# Designing a minibinder against an Hpt domain-containing protein

The target is an Hpt domain-containing protein from Hyphomicrobiales.

Target sequence: MNDVPEVSTAEVAGEETFQARMTELRRRFVERTRRDADLVRTFTSRLERGEPLAGDLLRDLARTAHGLSGAAGVFGFEAISEAAHRLERRVRRLDGDVGDPRPMLATLEAELEALWARADLV

Starting binder sequence: MITIEELREKLRKESDSYEKLRILGDAFNEYVENGMPREIARKLVLQAAIVSEMGRELKEAYR

Structure prediction before any mutation:
């Protein structure tokens, strides 16, 4: 685990490699959220136009929200994780349940926009 | 529920970063849905990712 008094050259190189890999995965997460947002915006646009909510679109959104909730949770983006989780719950219940998902979609979109404003965070 | 060992193995076999993200997120969700506190689930999933990268590096070093 750790050398309390000193860190060996091999240990430092290993830690730097792990940090590089974690940074790459975090960057890939941010990139994935742009694709996720495209789907969210498509759903929002259809609702604004009064178009029917197709079952395939609902399933795609639920799956995307589920994955986003998990990945955001892994990297500590709790606001995104929570917004995605709430959206997933609503989407999985829309058929037959009362509710308008538009506030949840707006919240998730806002959280993702906040993330991208910080996208070059080191 | 995926075990830590199974998670490490899935991550070790996978080379695509987007697929690793899916594996990690799915594991996190599964742990939390099964009652694990979120901070514990996060630590375990990230630890598995770190350990899987150590295994890959050792394999490369023995080429």
């Amino acid at each position: 685990m750790n050398d309390v008094p000193e860190v060996s050259t091999a240990e430092v190189a290993g830690e730097e490699t792990f940090q590089a890999r974690m940074t790459e995965l975090r960057r890939r997460f941010v990139e994935r959220t742009r694709r996720d947002a495209d789907l969210v915006r498509t759903f929002t646009s259809r609702l604004e136009r009064g178009e029917p909510l197709a079952g395939d679109l609902l399933r795609d959104l639920a799956r995307t929200a589920h994955g986003l909730s998990g990945a955001a949770g892994v990297f500590g983006f709790e606001a995104i994780s929570e917004a995605a989780h709430r959206l997933e719950r609503r989407v999985r219940r829309l058929d037959g349940d009362v509710g308008d998902p538009r506030p949840m979609l707006a919240t998730l979109e806002a959280e993702l926009e906040a993330l991208w404003a910080r996208a070059d965070l080191v | 529920m995926i075990t830590i060992e199974e998670l490490r193995e899935k991550l070790r076999k996978e080379s695509d970063s987007y697929e690793k993200l899916r594996i990690l997120g799915d594991a996190f969700n599964e742990y939390v849905e099964n009652g694990m506190p979120r901070e514990i689930a996060r630590k375990l999933v990230l630890q598995a990712a770190i350990v899987s990268e150590m295994g890959r590096e050792l394999k490369e070093a023995y080429r």

All structures and outcomes here are computed predictions, and none has been tested in the laboratory.

## The binder's second and third helices

What happens if the starting binder, our first baseline, takes serine 17 to alanine, phenylalanine 28 to alanine, arginine 42 to glutamate and glutamate 57 to lysine? Ser17 rests on target Arg28, Phe28 covers target Gly70, Gly73 and Val74, Arg42 pairs with target Glu78, and Glu57 has no steady partner. The combination is predicted to be very damaging, with no reliable placement. Losing the ring and facing acid with acid could both contribute.

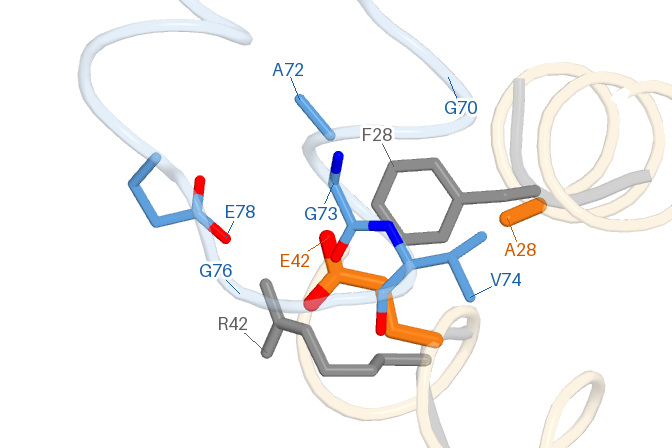
Arginine 42 to glutamate and phenylalanine 28 to alanine, overlaid on the baseline pose near target Gly73, Val74 and Glu78, with old side chains gray, new ones orange and target residues blue. Each close-up shows one of several predicted models, with close polar atoms joined by dashes; some don't hold up in repeat predictions, and the text doesn't count them.

How about tyrosine 18 to histidine, leucine 24 to phenylalanine, glutamate 33 to aspartate and glutamate 53 to aspartate? Tyr18 hydrogen-bonds to target Glu31 and Arg32, Leu24 and Glu33 graze target Val74 and His66 respectively, and Glu53 pairs with target Arg21. This candidate is a far poorer predicted binder. His18 turns to target Arg28, and Phe24 gains packing, but the shorter Asp53 loses the salt bridge, which may be part of the cost.

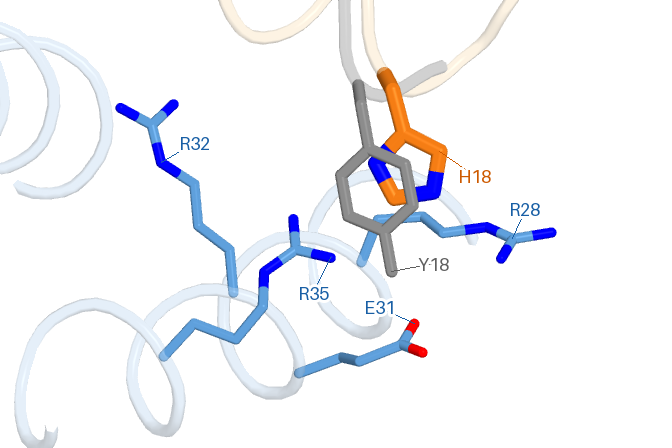
Tyrosine 18 to histidine, with target Arg28, Glu31, Arg32 and Arg35.

Does serine 15 to alanine matter, in a binder loop without steady target contact? It is predicted to be tolerated, with little change. Ala15 also makes no lasting contact, probably explaining the indifference, and the baseline stays.

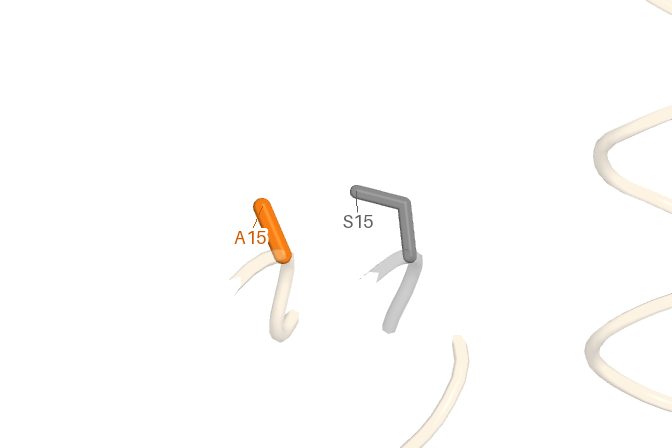
Serine 15 to alanine, with no target residue close enough to draw.

What follows from leucine 24 to valine, glycine 25 to phenylalanine, asparagine 29 to histidine and glutamate 53 to phenylalanine? Leu24 and Gly25 brush target Val74, Asn29 hydrogen-bonds to target His66, and Glu53 pairs with target Arg21. Together they are predicted to destabilize the complex severely, leaving its arrangement uncertain. A ring in place of glycine may not fit, though no replacement is isolated here.

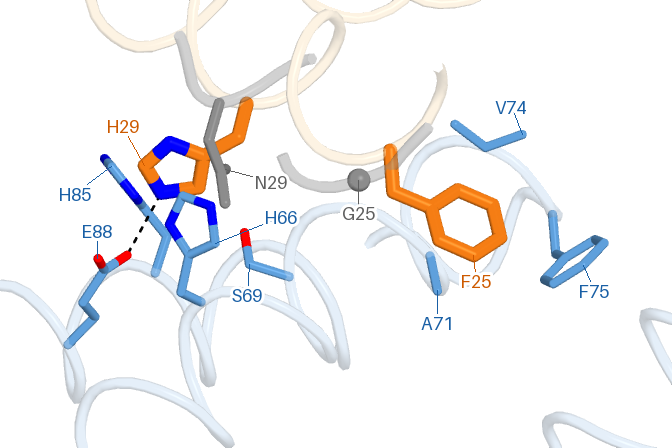
Asparagine 29 to histidine and glycine 25 to phenylalanine, with target His66, Ala71 and Val74.

## Around the target's Gly70 to Glu78 stretch

What does arginine 42 to asparagine do alone? Arg42 hydrogen-bonds to the target's Gly73 backbone, packs on its Val74 and forms a salt bridge with its Glu78. The candidate is expected to be a weaker binder. Asn42 bonds to the backbone of target Gly73 and Val74 but loses the packing and salt bridge, suggesting that length and charge matter.

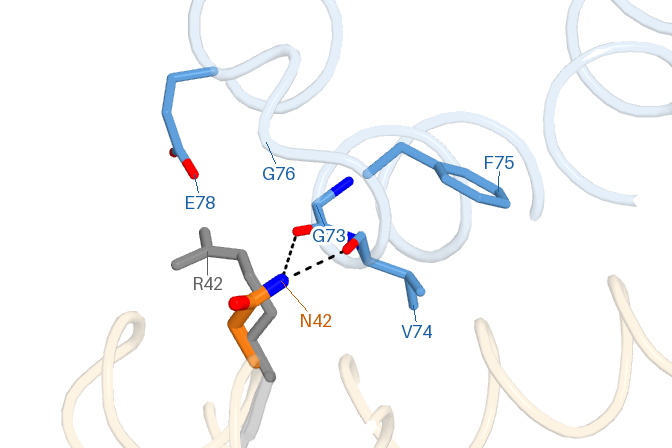
Arginine 42 to asparagine, with target Gly73, Val74 and Glu78.

How does the binder fare with leucine 24 to isoleucine, arginine 38 to tyrosine, valine 45 to leucine and glutamate 57 to glutamine? Leu24 skims target Val74 and Val45 packs against it, Arg38 holds target Glu78 and Ser81, and Glu57 is unengaged. The set is predicted to be highly damaging, and no dependable pose emerges. Tyrosine cannot supply a salt bridge, one possible cause among several.

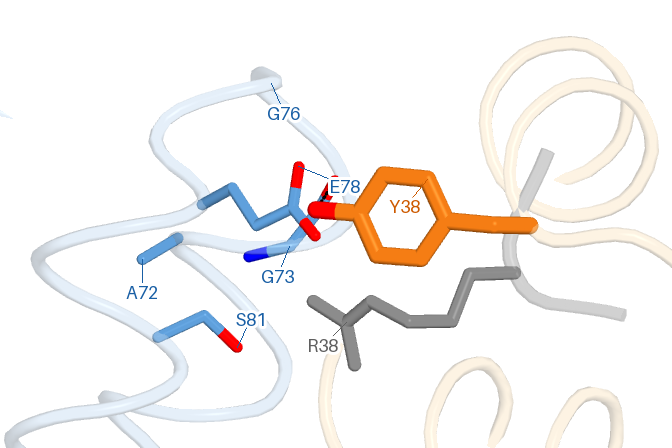
Arginine 38 to tyrosine, with target Glu78 and Ser81.

And glycine 25 to asparagine by itself, where the binder lightly meets target Gly70, Ala71 and Val74? This is a much poorer predicted binder, with no trustworthy placement. The helices probably approach too closely here for asparagine, or the earlier phenylalanine, to fit.

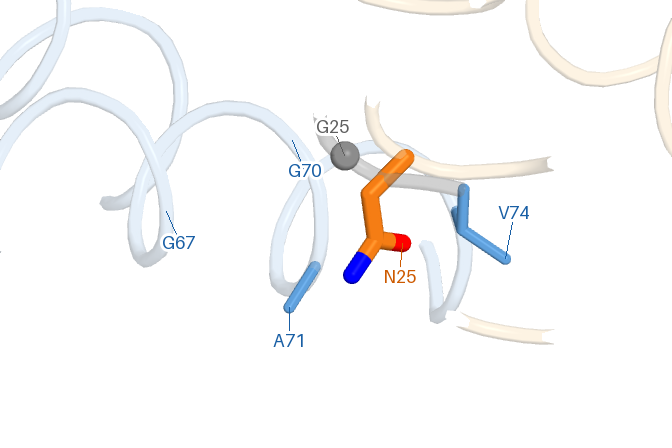
Glycine 25 to asparagine, with target Gly70, Ala71 and Val74.

What of serine 17 to proline, tyrosine 18 to phenylalanine, arginine 42 to valine and isoleucine 50 to valine? Ser17 and Ile50 lean on target Arg28 and Phe18 respectively, while Tyr18 bonds to target Glu31 and Arg32, and Arg42 to target Gly73 and Glu78. A far weaker binder is expected. Packing largely survives, but the polar bonds at binder positions 18 and 42 vanish, so packing alone may be insufficient.

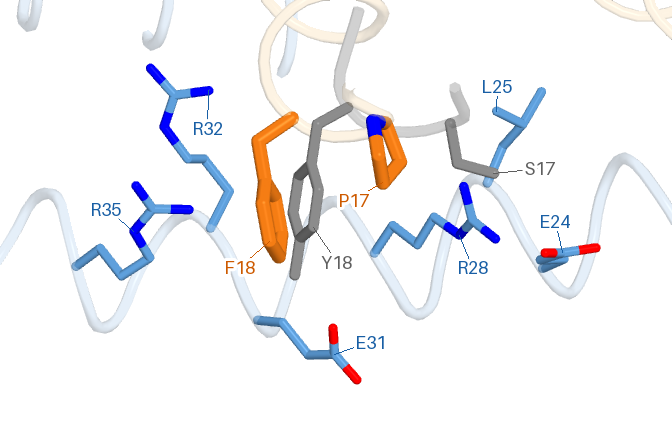
Tyrosine 18 to phenylalanine and serine 17 to proline, with target Arg28, Glu31, Arg32 and Arg35.

Leu24 only grazes target Val74, so what does leucine 24 to aspartate change? It is predicted to destabilize the complex greatly, and the binder has no convincing position. Burying a charge beside that greasy side chain is likely costly.

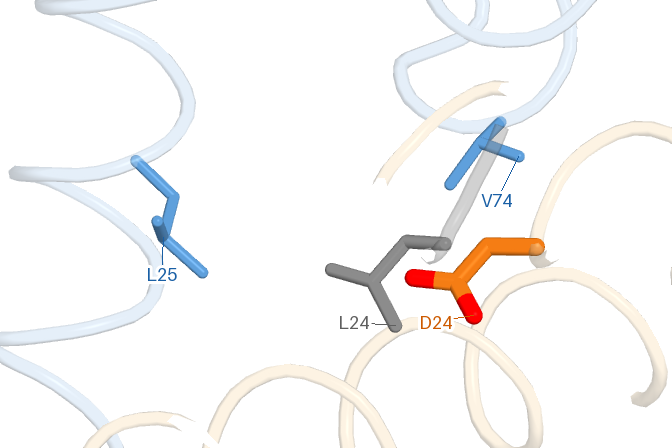
Leucine 24 to aspartate, with target Leu25 and Val74.

What comes of leucine 21 to lysine, phenylalanine 28 to leucine, asparagine 29 to serine and arginine 38 to lysine? Leu21 nestles against target Arg28, Phe29 and Phe75, Phe28 covers target Gly70, Gly73 and Val74, Asn29 bonds to target His66, and Arg38 to target Glu78 and Ser81. The group is predicted to be severely damaging, with the pose unresolved. Lysine among aromatic rings is a plausible, unproven culprit.

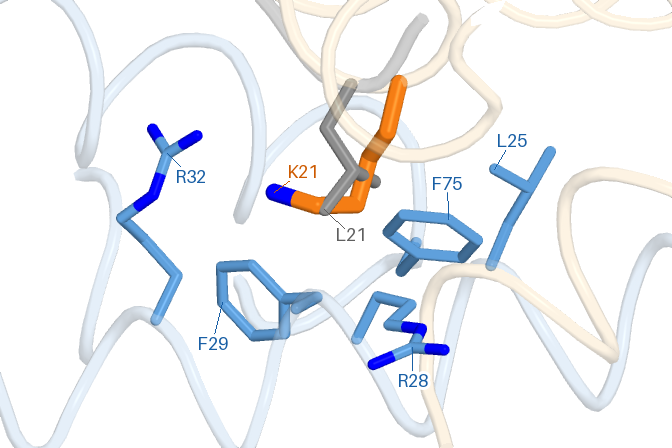
Leucine 21 to lysine, overlaid on the baseline pose near target Arg28, Phe29 and Phe75.

How does arginine 42 to phenylalanine affect the site formed by target Gly73, Val74 and Glu78? The candidate is expected to be a much weaker binder and finds no credible pose. The ring offers neither charge nor side-chain hydrogen bonds, whereas asparagine kept the latter, perhaps explaining the steeper fall.

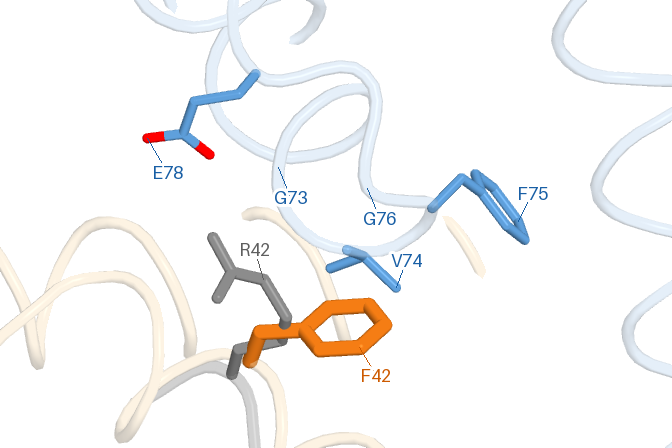
Arginine 42 to phenylalanine, with target Gly73, Val74 and Glu78.

## The target's arginines and the neighboring hydrophobic patch

What results from tyrosine 18 to aspartate, asparagine 29 to threonine, methionine 54 to isoleucine and arginine 63 to glutamine? Tyr18 bonds to target Glu31 and Arg32 and packs on target Arg35, Asn29 bonds to target His66, and the other two lack steady contacts. The combination is predicted to be advantageous, and all four enter the new baseline. Asp18 forms a salt bridge with target Arg35, while Thr29 merely brushes target His66 and Gly70. The charge pair may explain the gain, but it is not tested alone.

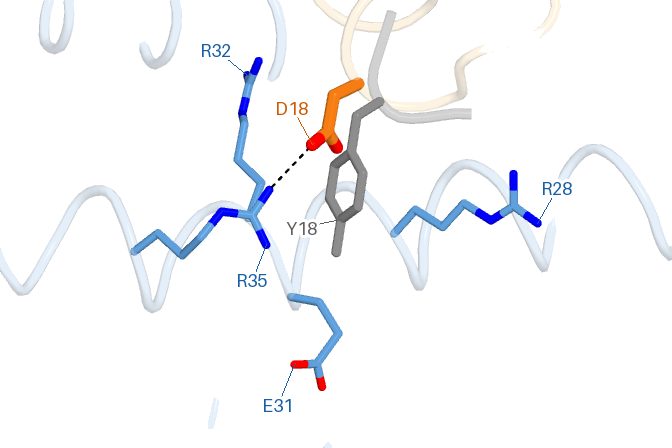
Tyrosine 18 to aspartate, with target Glu31, Arg32 and Arg35.

Ser17 now hydrogen-bonds to target Arg28, so how does serine 17 to aspartate compare? It is predicted to be tolerated, performing about the same, and is not kept. Asp17 packs on that arginine but also nears target Glu24, where repulsion may offset any attraction.

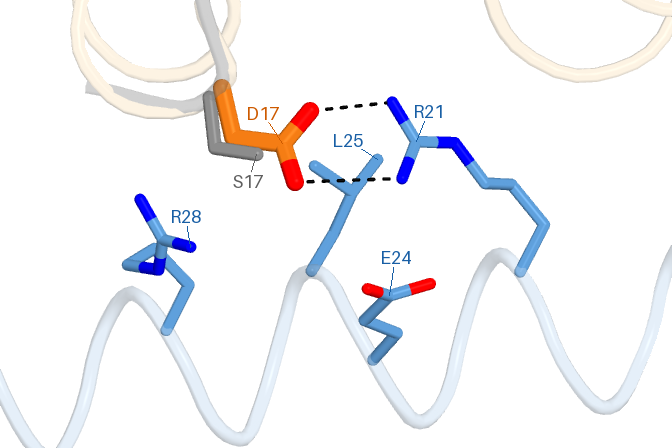
Serine 17 to aspartate, with target Glu24 and Arg28.

What about aspartate 18 to threonine, phenylalanine 28 to tryptophan, arginine 42 to serine and leucine 46 to methionine? Asp18 and Arg42 pair with target Arg35 and Glu78 respectively, Phe28 covers target Gly70, Gly73 and Val74, and Leu46 touches target Met22 and Val74. This is a poorer predicted binder. Trp28 adds a backbone hydrogen bond to target Gly73, and binder Arg38 reaches target Glu82, but losing both earlier salt bridges may outweigh these gains.

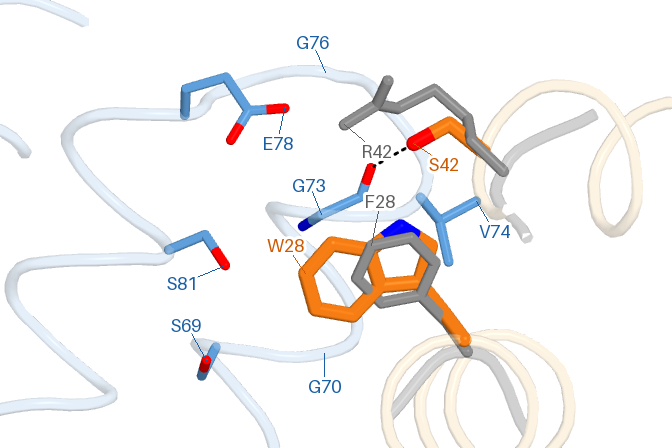
Phenylalanine 28 to tryptophan and arginine 42 to serine, with target Gly70, Gly73, Val74 and Glu78.

What does leucine 24 to methionine make of the faint contact with target Val74? It is predicted to stabilize the complex and joins the baseline. Met24 packs properly against that valine, probably because its flexible, unbranched chain reaches farther while remaining nonpolar.

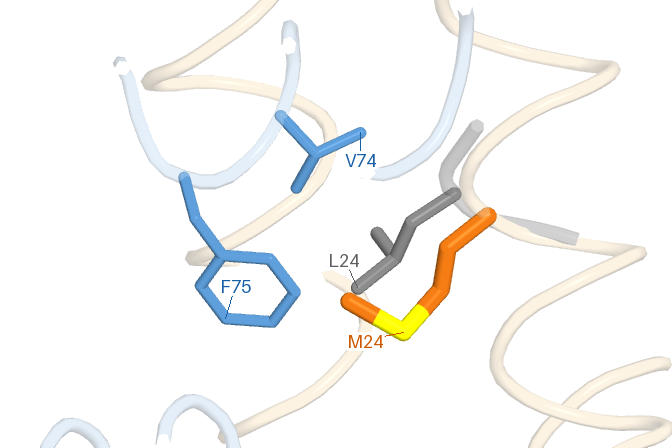
Leucine 24 to methionine, with target Val74 and Phe75.

How do aspartate 18 to serine, phenylalanine 28 to tyrosine, leucine 46 to phenylalanine and glutamate 53 to glutamine play out? Asp18 pairs with target Arg35 and Glu53 now with target Arg28, Phe28 covers target Gly70, Gly73 and Val74, and Leu46 meets target Met22, Val74 and Phe75. A far weaker binder is expected, so the baseline stands. Both salt bridges disappear, Tyr28 leaves target Gly70, and the binder's Arg38 and Arg42 lose hydrogen bonds. These losses probably add up.

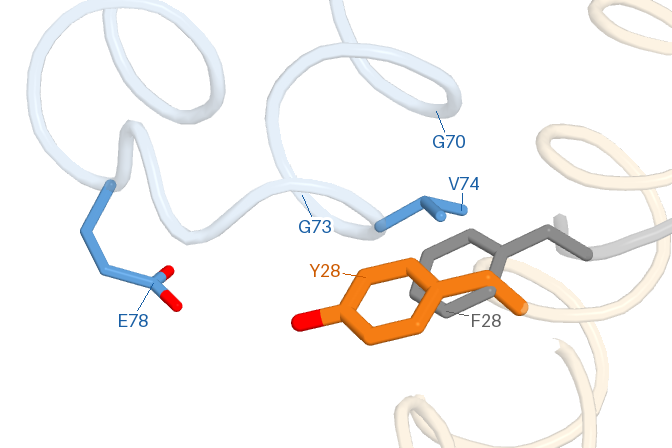
Phenylalanine 28 to tyrosine, with target Gly70, Gly73 and Val74.

## The whole interface

The best design carries Asp18, Met24, Thr29, Ile54 and Gln63, and is a far better predicted binder than the start.

Final binder sequence: MITIEELREKLRKESDSDEKLRIMGDAFTEYVENGMPREIARKLVLQAAIVSEIGRELKEAYQ

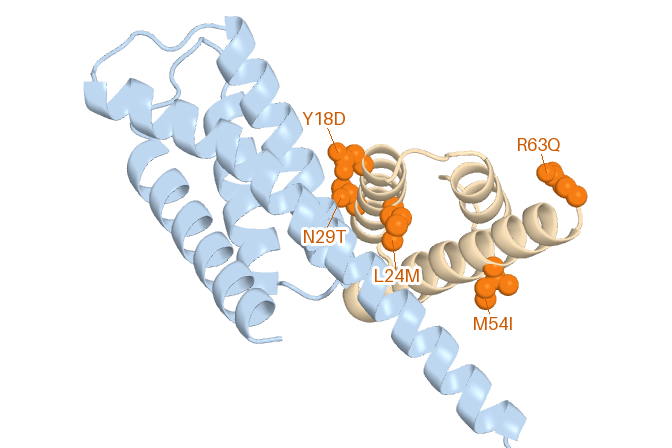
The final complex, with the target pale blue, the binder pale orange and the side chains that differ from the start as orange spheres.

The predictions favor a nonpolar center around target Val74 and Phe75, supplied by the binder's Leu21, Met24, Phe28, Val45 and Leu46, with its Ile50 extending to target Phe18 and Met22. Around this they favor complementary charges: binder Arg38 and Arg42 facing target Glu78, and binder Asp18, Glu53 and Glu57 facing target Arg35, Arg28 and Arg21 respectively.

Single replacements give the firmest guidance, favoring methionine at binder position 24, glycine at 25 and arginine at 42. They argue against an acid at 24, added bulk at 25 and uncharged residues at 42. The other preferences rest on modelled contacts and grouped replacements, so they are less certain.